# A minibinder against riboflavin kinase

The starting design was a 75-residue minibinder that laid two helices and their connecting loop against riboflavin kinase from Candidatus Roizmanbacteria. All complexes described here were modeled, and the binding outcomes are predictions drawn from them rather than measurements.

Target sequence: MRNNFKYRGKVLTGEKAGRTIGFPTVNLSPHLVPKTLTQGVYAARVEYKNKKYMGALYYGPRLVKNEKKAVLEIYIIDFNQEIYGEWISFDIVRFIRGIKNFDSMDLLKKQITIDIADIKKIST

Starting binder sequence: NKELKKELKKIIKTLEPILDVLQSIYHALVEEVQEVAAEDDDEDNPLLKAFGILTTNLPDTEKKIKKYEKELAAA

Co-folded model of the target and the binder:
């Protein structure tokens, strides 16, 4: 596996909307990934201080923003540290789903829970 | 069949060093790219444009290597 390319970036400060619904995310520059990357949710492998995690990577527009630029965020599974200003590495394993609009926070939370369950089924 | 295996090995041998160089450039530039983007996320900035080309070509090159490795194993 060590022949696979890994993305790398410094964790940025960002919006805390995921924290509000119980899924805090790390925010990254969208410049770290190809502009041609299909927008959506991906399974990702994350490495931080030589420890490995699975994560849900979001690449796409902010739900309530006027901006057309994509944002890049990762919810790291079983991870509860604040690491602003620190470096992580990750690769993109599998496309999970495309961008969805949600009529309520409850529906959003349900979908994220499903996404995490799907990601946990993927071996490294 | 023997010629196919030889050609596939040659292609892989050519692409692997290219991928290594592209990865090294990515890692050498990524911190500055993030600093530049934080100050002025201008699509016309030469560093951001160059890095965008790099991030597009890295996964494409890796995919080609994996494709040829799979074909070699099947040959």
């Amino acid at each position: 596996m060590r022949n696979n390319f890994k993305y790398r970036g410094k964790v940025l400060t960002g919006e805390k909307a995921g924290r509000t619904i119980g899924f805090p995310t790390v925010n990254l520059s969208p410049h770290l990934v190809p502009k041609t990357l299909t927008q959506g949710v991906y399974a990702a492998r994350v490495e931080y201080k030589n420890k490995k995690y699975m994560g849900a990577l979001y690449y796409g527009p902010r739900l309530v923003k006027n901006e057309k630029k994509a944002v890049l965020e990762i919810y790291i599974i079983d991870f509860n540290q604040e690491i602003y200003g620190e470096w992580i590495s990750f690769d993109i394993v599998r496309f999970i789903r495309g961008i969805k609009n949600f009529d309520s926070m409850d529906l959003l939370k349900k979908q994220i829970t499903i996404d995490i369950a799907d990601i946990k089924k993927i071996s490294t | 069949n023997k010629e196919l295996k030889k050609e596939l090995k040659k292609i892989i041998k050519t692409l692997e060093p290219i991928l290594d160089v592209l990865q090294s450039i990515y890692h050498a530039l990524v911190e500055e790219v993030q600093e530049v983007a934080a100050e002025d996320d201008d699509e016309d900035n030469p560093l951001l444009k160059a890095f965008g080309i790099l991030t597009t070509n890295l996964p494409d090159t890796e995919k080609k290597i994996k494709k040829y490795e799979k074909e070699l194993a099947a040959a």

Helix 1 ran past target Phe5 and across the strands carrying Arg8, Lys10 and Trp87. The loop reached target His31 and Lys69, while helix 2 lay against target His31, Pro34 and Phe5. Each variant was made by substitution in the template, meaning the best binder design at that point.

## Helix 1 and the target's strands

The first variant had threonine in place of Tyr26 and phenylalanine in place of Leu48. Tyr26 had touched target Phe5, Tyr7 and Arg8 and hydrogen-bonded to the target backbone at Arg8 and Leu32; Leu48 had touched target His31. The predicted binding outlook was negative. Phe48 kept its contact, but Thr26 made no lasting one, so losing the tyrosine was the likelier cause.

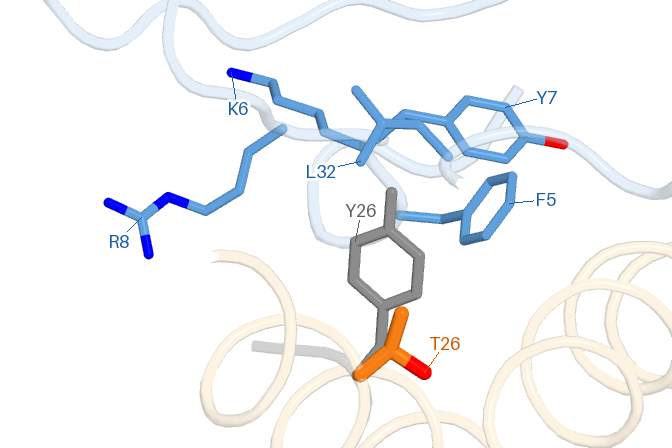
Threonine (orange) in place of Tyr26 (gray), with target Phe5, Tyr7, Arg8 and Leu32 (blue). Only one of the repeated predictions is pictured each time, with dashes for its possible hydrogen bonds; some don't hold up in repeat predictions, and the text doesn't count them.

Next came phenylalanine in place of Leu19, which had no stable contact, and tyrosine in place of His27, which rested on target Arg8. The prediction was a better binder, and the pair entered the template. Phe19 reached target Arg2 and Phe5, while Tyr27 added target Phe5 and a hydrogen bond to the Lys6 backbone. Either ring may have helped by covering more surface.

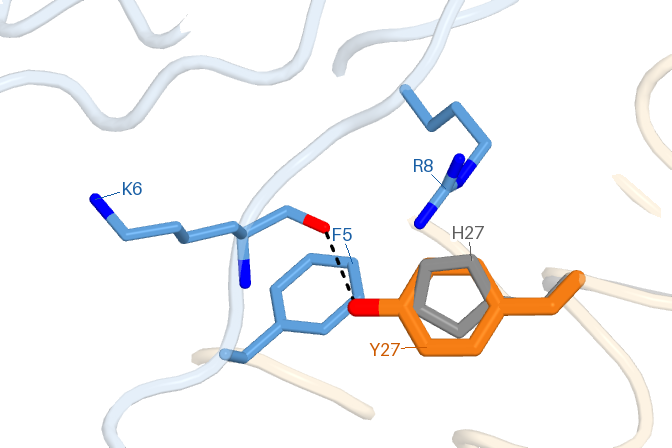
Tyrosine in place of His27, with target Phe5, Lys6 and Arg8.

Lysine in place of Glu31 reversed a charge that had paired with target Lys10, beside Trp87. The computed verdict was essentially unchanged binding, and Glu31 stayed. Lys31 still touched target Trp87, and a new salt bridge from binder Glu43 to target Lys35 may have offset the lost one.

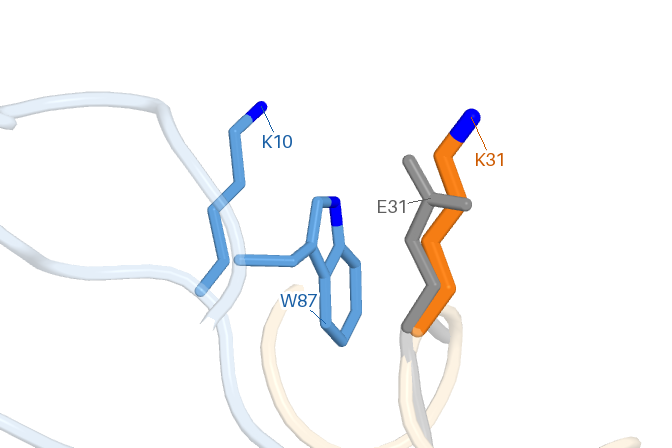
Lysine in place of Glu31, with target Lys10 and Trp87.

Leucine in place of Tyr27 removed the ring that met target Phe5, Lys6 and Arg8. The outlook for predicted binding was unfavorable. Leu27 kept only the Arg8 contact, suggesting that hydrophobicity could not replace tyrosine's reach and hydrogen bond.

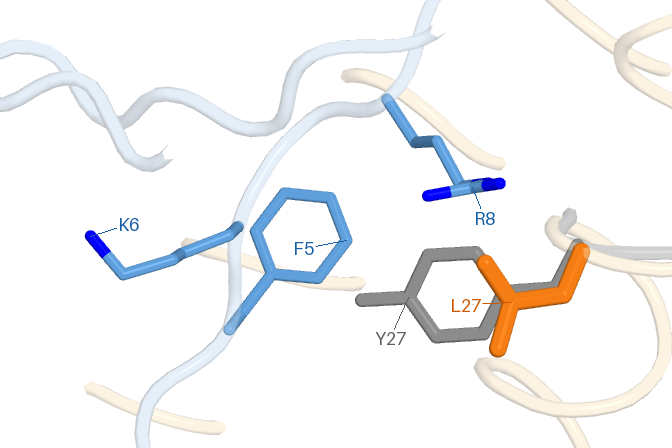
Leucine in place of Tyr27, with target Phe5, Lys6 and Arg8.

Arginine in place of Glu16, which grazed target Arg2, came with lysine in place of Gln34, which lay against target Lys10, Ser29 and Leu32 and bonded to the Lys10 backbone. This modeled as a far worse binder, with no reliable placement on the target. Lysine cannot both donate and accept hydrogen bonds as an amide does, a possible cause, though neither substitution was tested alone.

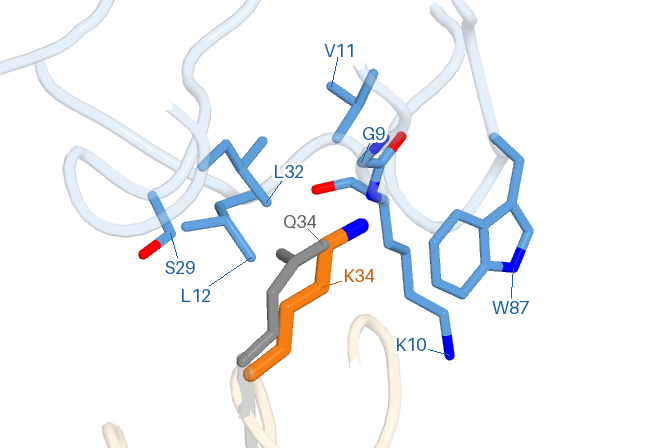
Lysine in place of Gln34, overlaid on the template's pose, with target Lys10, Ser29 and Leu32.

## Helix 2 and the connecting loop

Isoleucine in place of Thr56 altered a residue that only brushed target Pro34 and Thr36. The verdict was improved predicted binding, and Ile56 was carried forward. It settled against target Pro34, whose nonpolar ring probably suited a hydrocarbon neighbor better than a hydroxyl.

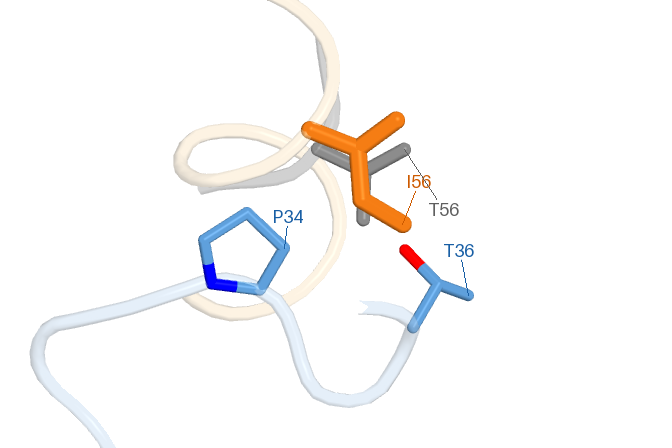
Isoleucine in place of Thr56, with target Pro34 and Thr36.

Asparagine in place of Val33 was paired with tyrosine in place of Asp41. Val33 had skimmed target His31, while Asp41 had hydrogen-bonded to it and formed a salt bridge with target Lys69. The computed outlook was strongly negative. Asn33 held no contact, and Tyr41 touched the histidine without either polar link, a loss that plausibly contributed.

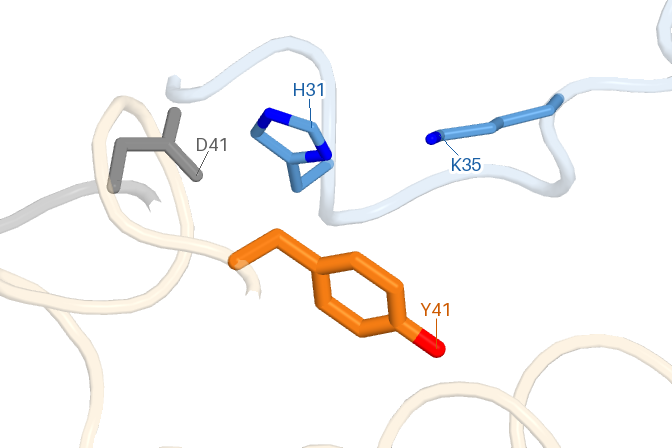
Tyrosine in place of Asp41, with the template overlaid on the variant's pose, beside target His31 and Lys35.

Another variant carried aspartate in place of Glu43, marginally in contact with target Lys35, and arginine in place of Leu48, which leaned on target His31. It was predicted to be a worse binder. Asp43 gained a salt bridge to that lysine and Arg48 still met the histidine, so these contacts did not explain the decline.

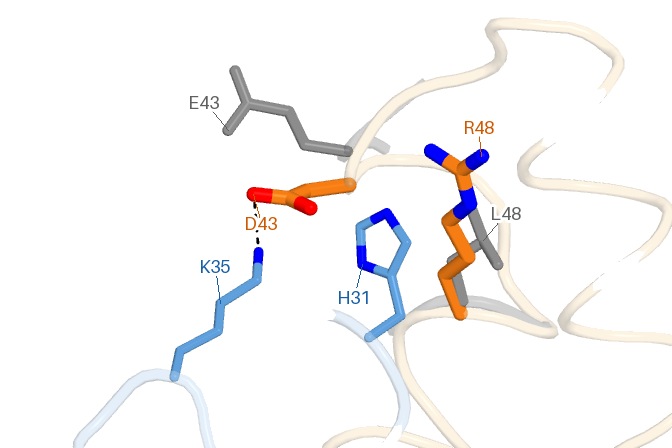
Aspartate in place of Glu43 and arginine in place of Leu48, with target His31 and Lys35.

Glutamate in place of Leu58 and lysine in place of Pro59 changed two residues resting on target Lys6. The modeled verdict was sharply reduced binding. No dependable pose emerged; this face of helix 2 may have tolerated charges poorly.

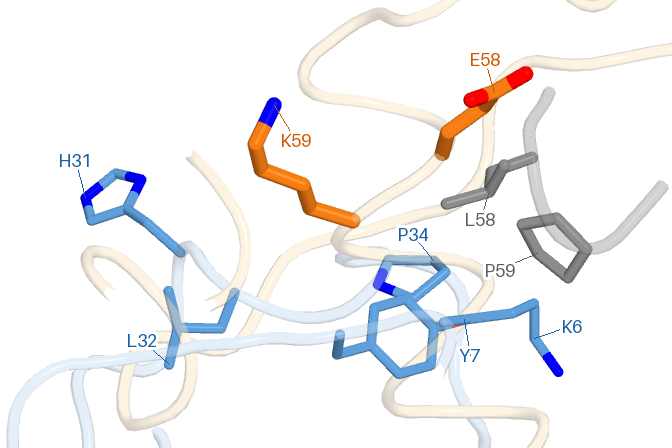
Glutamate in place of Leu58 and lysine in place of Pro59, overlaid on the template's pose, with target Lys6, Tyr7 and Pro34.

## Around the target's N-terminal segment and His31

Lysine in place of Gln23 exchanged a side chain that hydrogen-bonded to the backbone of target Phe5. The predicted outlook was neutral, and the template was kept. Lys23 lay against target Phe5 and bonded to the Asn3 backbone, apparently an even trade.

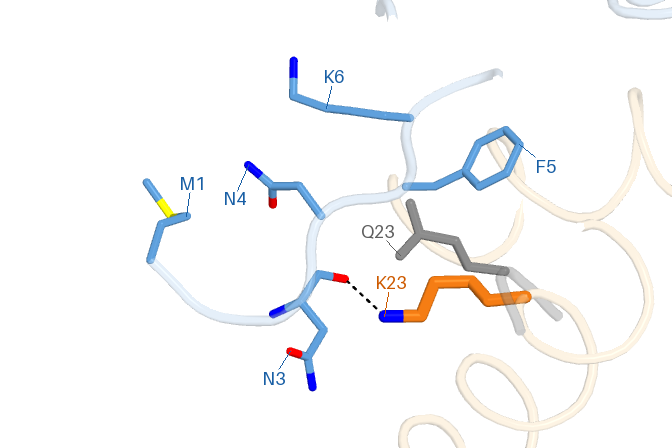
Lysine in place of Gln23, with target Asn3 and Phe5.

Alanine in place of Val33 and glutamine in place of Asp41 revisited the pair beside target His31, where the aspartate also bridged to target Lys69. The prediction was a much worse binder, and its position was uncertain. Both variants lacking Asp41 thus pointed to a role for its charge, although both also changed Val33.

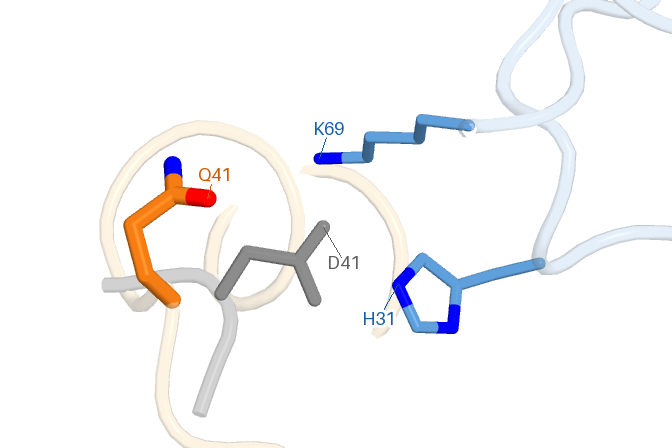
Glutamine in place of Asp41, overlaid on the template's pose, with target His31 and Lys69.

Tryptophan in place of Tyr27 came with glutamine in place of Ala37. In this template, Tyr27 touched target Arg8 and bonded to target Ser89 and the Phe5 backbone, while Ala37 grazed target His31. The verdict was greatly reduced predicted binding. The complex could not be modeled with confidence, and either larger side chain might have crowded the interface.

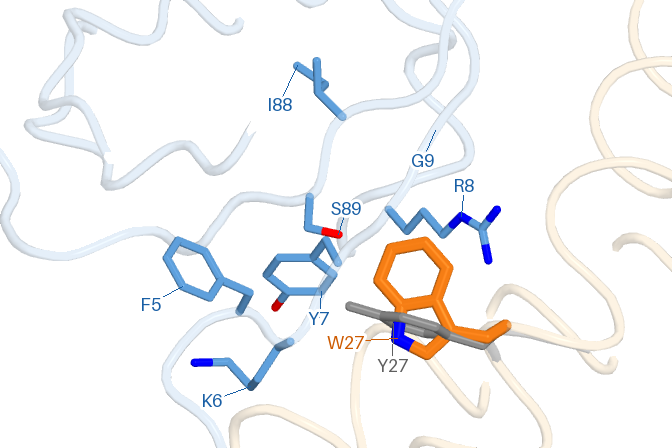
Tryptophan in place of Tyr27, overlaid on the template's pose, with target Phe5, Arg8 and Ser89.

Lysine in place of Gln23, the partner of the target Phe5 backbone, returned alongside alanine in place of Pro59, which touched target Lys6. The computed outlook was positive, and both joined the template. Lys23 kept the backbone bond, Ala59 made only light contact, and binder Tyr26 gained a bond to the target Arg8 backbone. Since Lys23 alone had been neutral, Ala59 or the combination was implicated, perhaps because removing a proline let helix 2 sit better.

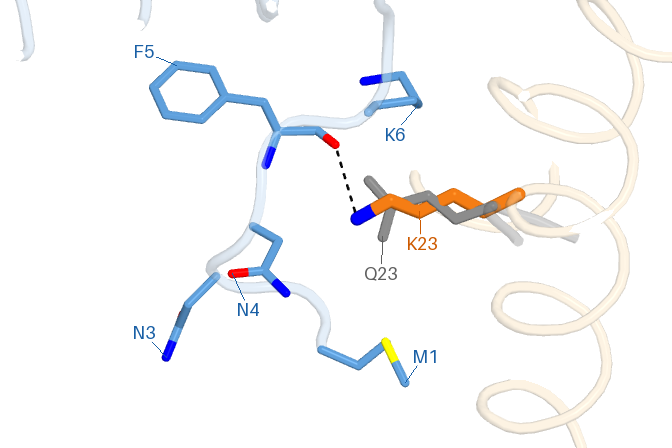
Lysine in place of Gln23, with target Asn3, Phe5 and Lys6.

Glutamine in place of Glu31 and serine in place of Glu43 removed two acids, the first contacting target Lys10 and Trp87, the second just reaching target Lys35. This modeled as a far worse binder, without a trustworthy pose. Lys31 had earlier given up the same salt bridge at no evident cost, so that loss alone was an unconvincing explanation.

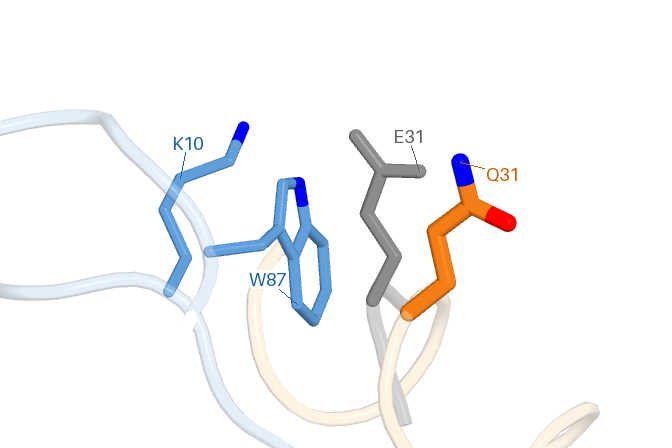
Glutamine in place of Glu31, overlaid on the template's pose, with target Lys10 and Trp87.

Phenylalanine in place of Val33 enlarged a residue at the edge of target His31. The predicted verdict was much weaker binding. Phe33 pressed against the histidine, but the binder lost the contacts of Tyr26 with target Leu32, Glu31 with target Lys10 and Gln34 with target Ser29. The ring probably nudged helix 1 out of position.

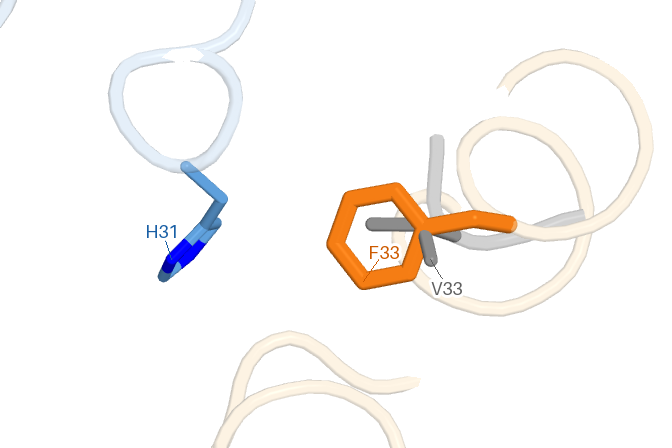
Phenylalanine in place of Val33, with target His31.

## Both helices beside target Phe5 and Lys6

Valine in place of Tyr27 was combined with glutamine in place of Leu58. The tyrosine had engaged target Arg8 and the Phe5 backbone, and the leucine target Lys6. The modeled outlook was negative. Gln58 touched target Phe5 and bonded to Tyr7, but Val27 scarcely reached target Arg8. As with Leu27, losing the tyrosine was a plausible cause.

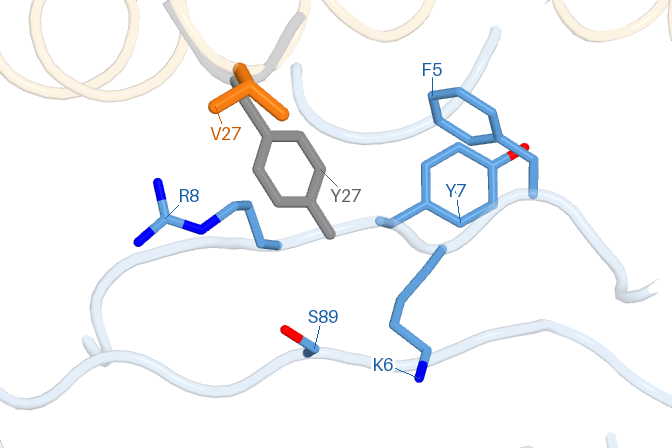
Valine in place of Tyr27, with target Phe5, Arg8 and Ser89.

Glutamine in place of Phe51, which rested on target His31, accompanied lysine in place of Glu62, which formed a salt bridge with target Lys6. The prediction was a poorer binder. Gln51 kept the histidine contact and bonded to its backbone, whereas Lys62 only brushed target Phe5. Reversing the charge beside a target lysine seemed the likelier cost.

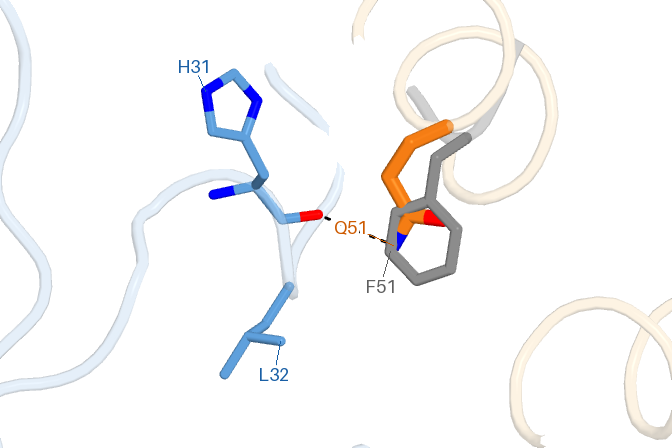
Glutamine in place of Phe51, with target His31 and Leu32.

Tyrosine in place of Lys23 put a ring where an amine had bonded to the target Phe5 backbone. The computed verdict was greatly reduced binding. Tyr23 lay against that phenylalanine, but neither it nor binder Tyr27 bonded to the backbone there, suggesting that its bulk disturbed both links.

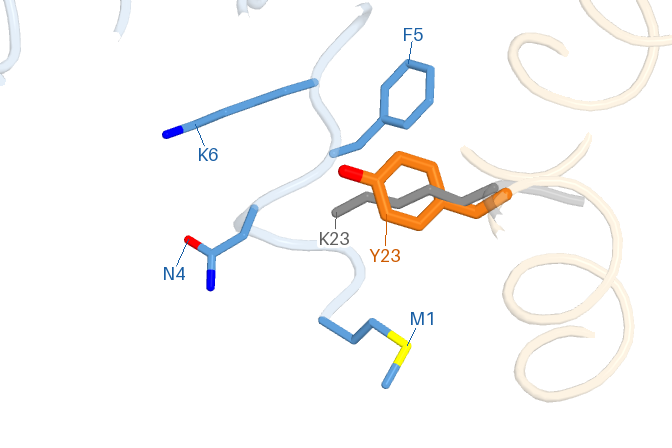
Tyrosine in place of Lys23, with target Asn4, Phe5 and Lys6.

## The whole interface

The best design carried phenylalanine in place of Leu19, lysine in place of Gln23, tyrosine in place of His27, isoleucine in place of Thr56 and alanine in place of Pro59. It was predicted to bind far better than the start, with a confidently modeled interface.

Final binder sequence: NKELKKELKKIIKTLEPIFDVLKSIYYALVEEVQEVAAEDDDEDNPLLKAFGILTINLADTEKKIKKYEKELAAA

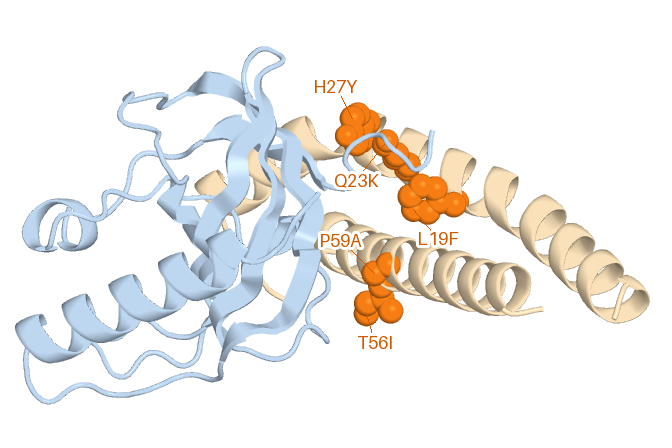
The final complex, with the target pale blue, the binder pale orange and the substituted side chains as orange spheres.

The predictions favored a helix 1 that hydrogen-bonded to the target backbone through Tyr26, Tyr27, Gln34 and a slender donor, lysine or glutamine, at position 23. Phe19 extended this face toward target Arg2, while Val30 and Glu31 covered target Trp87. On helix 2, they favored nonpolar Ile56 against target Pro34 and a small alanine at 59. The best design also kept Leu48 and Phe51 on target His31, Leu58 and Glu62 on target Lys6, and Asp41 by target Lys69, although these were only changed in paired substitutions.

The predictions argued against aromatic bulk at binder positions 23 and 33, smaller replacements for the two tyrosines and, less certainly, removing the acids at 41 and 62 or adding charge to the nonpolar face of helix 2.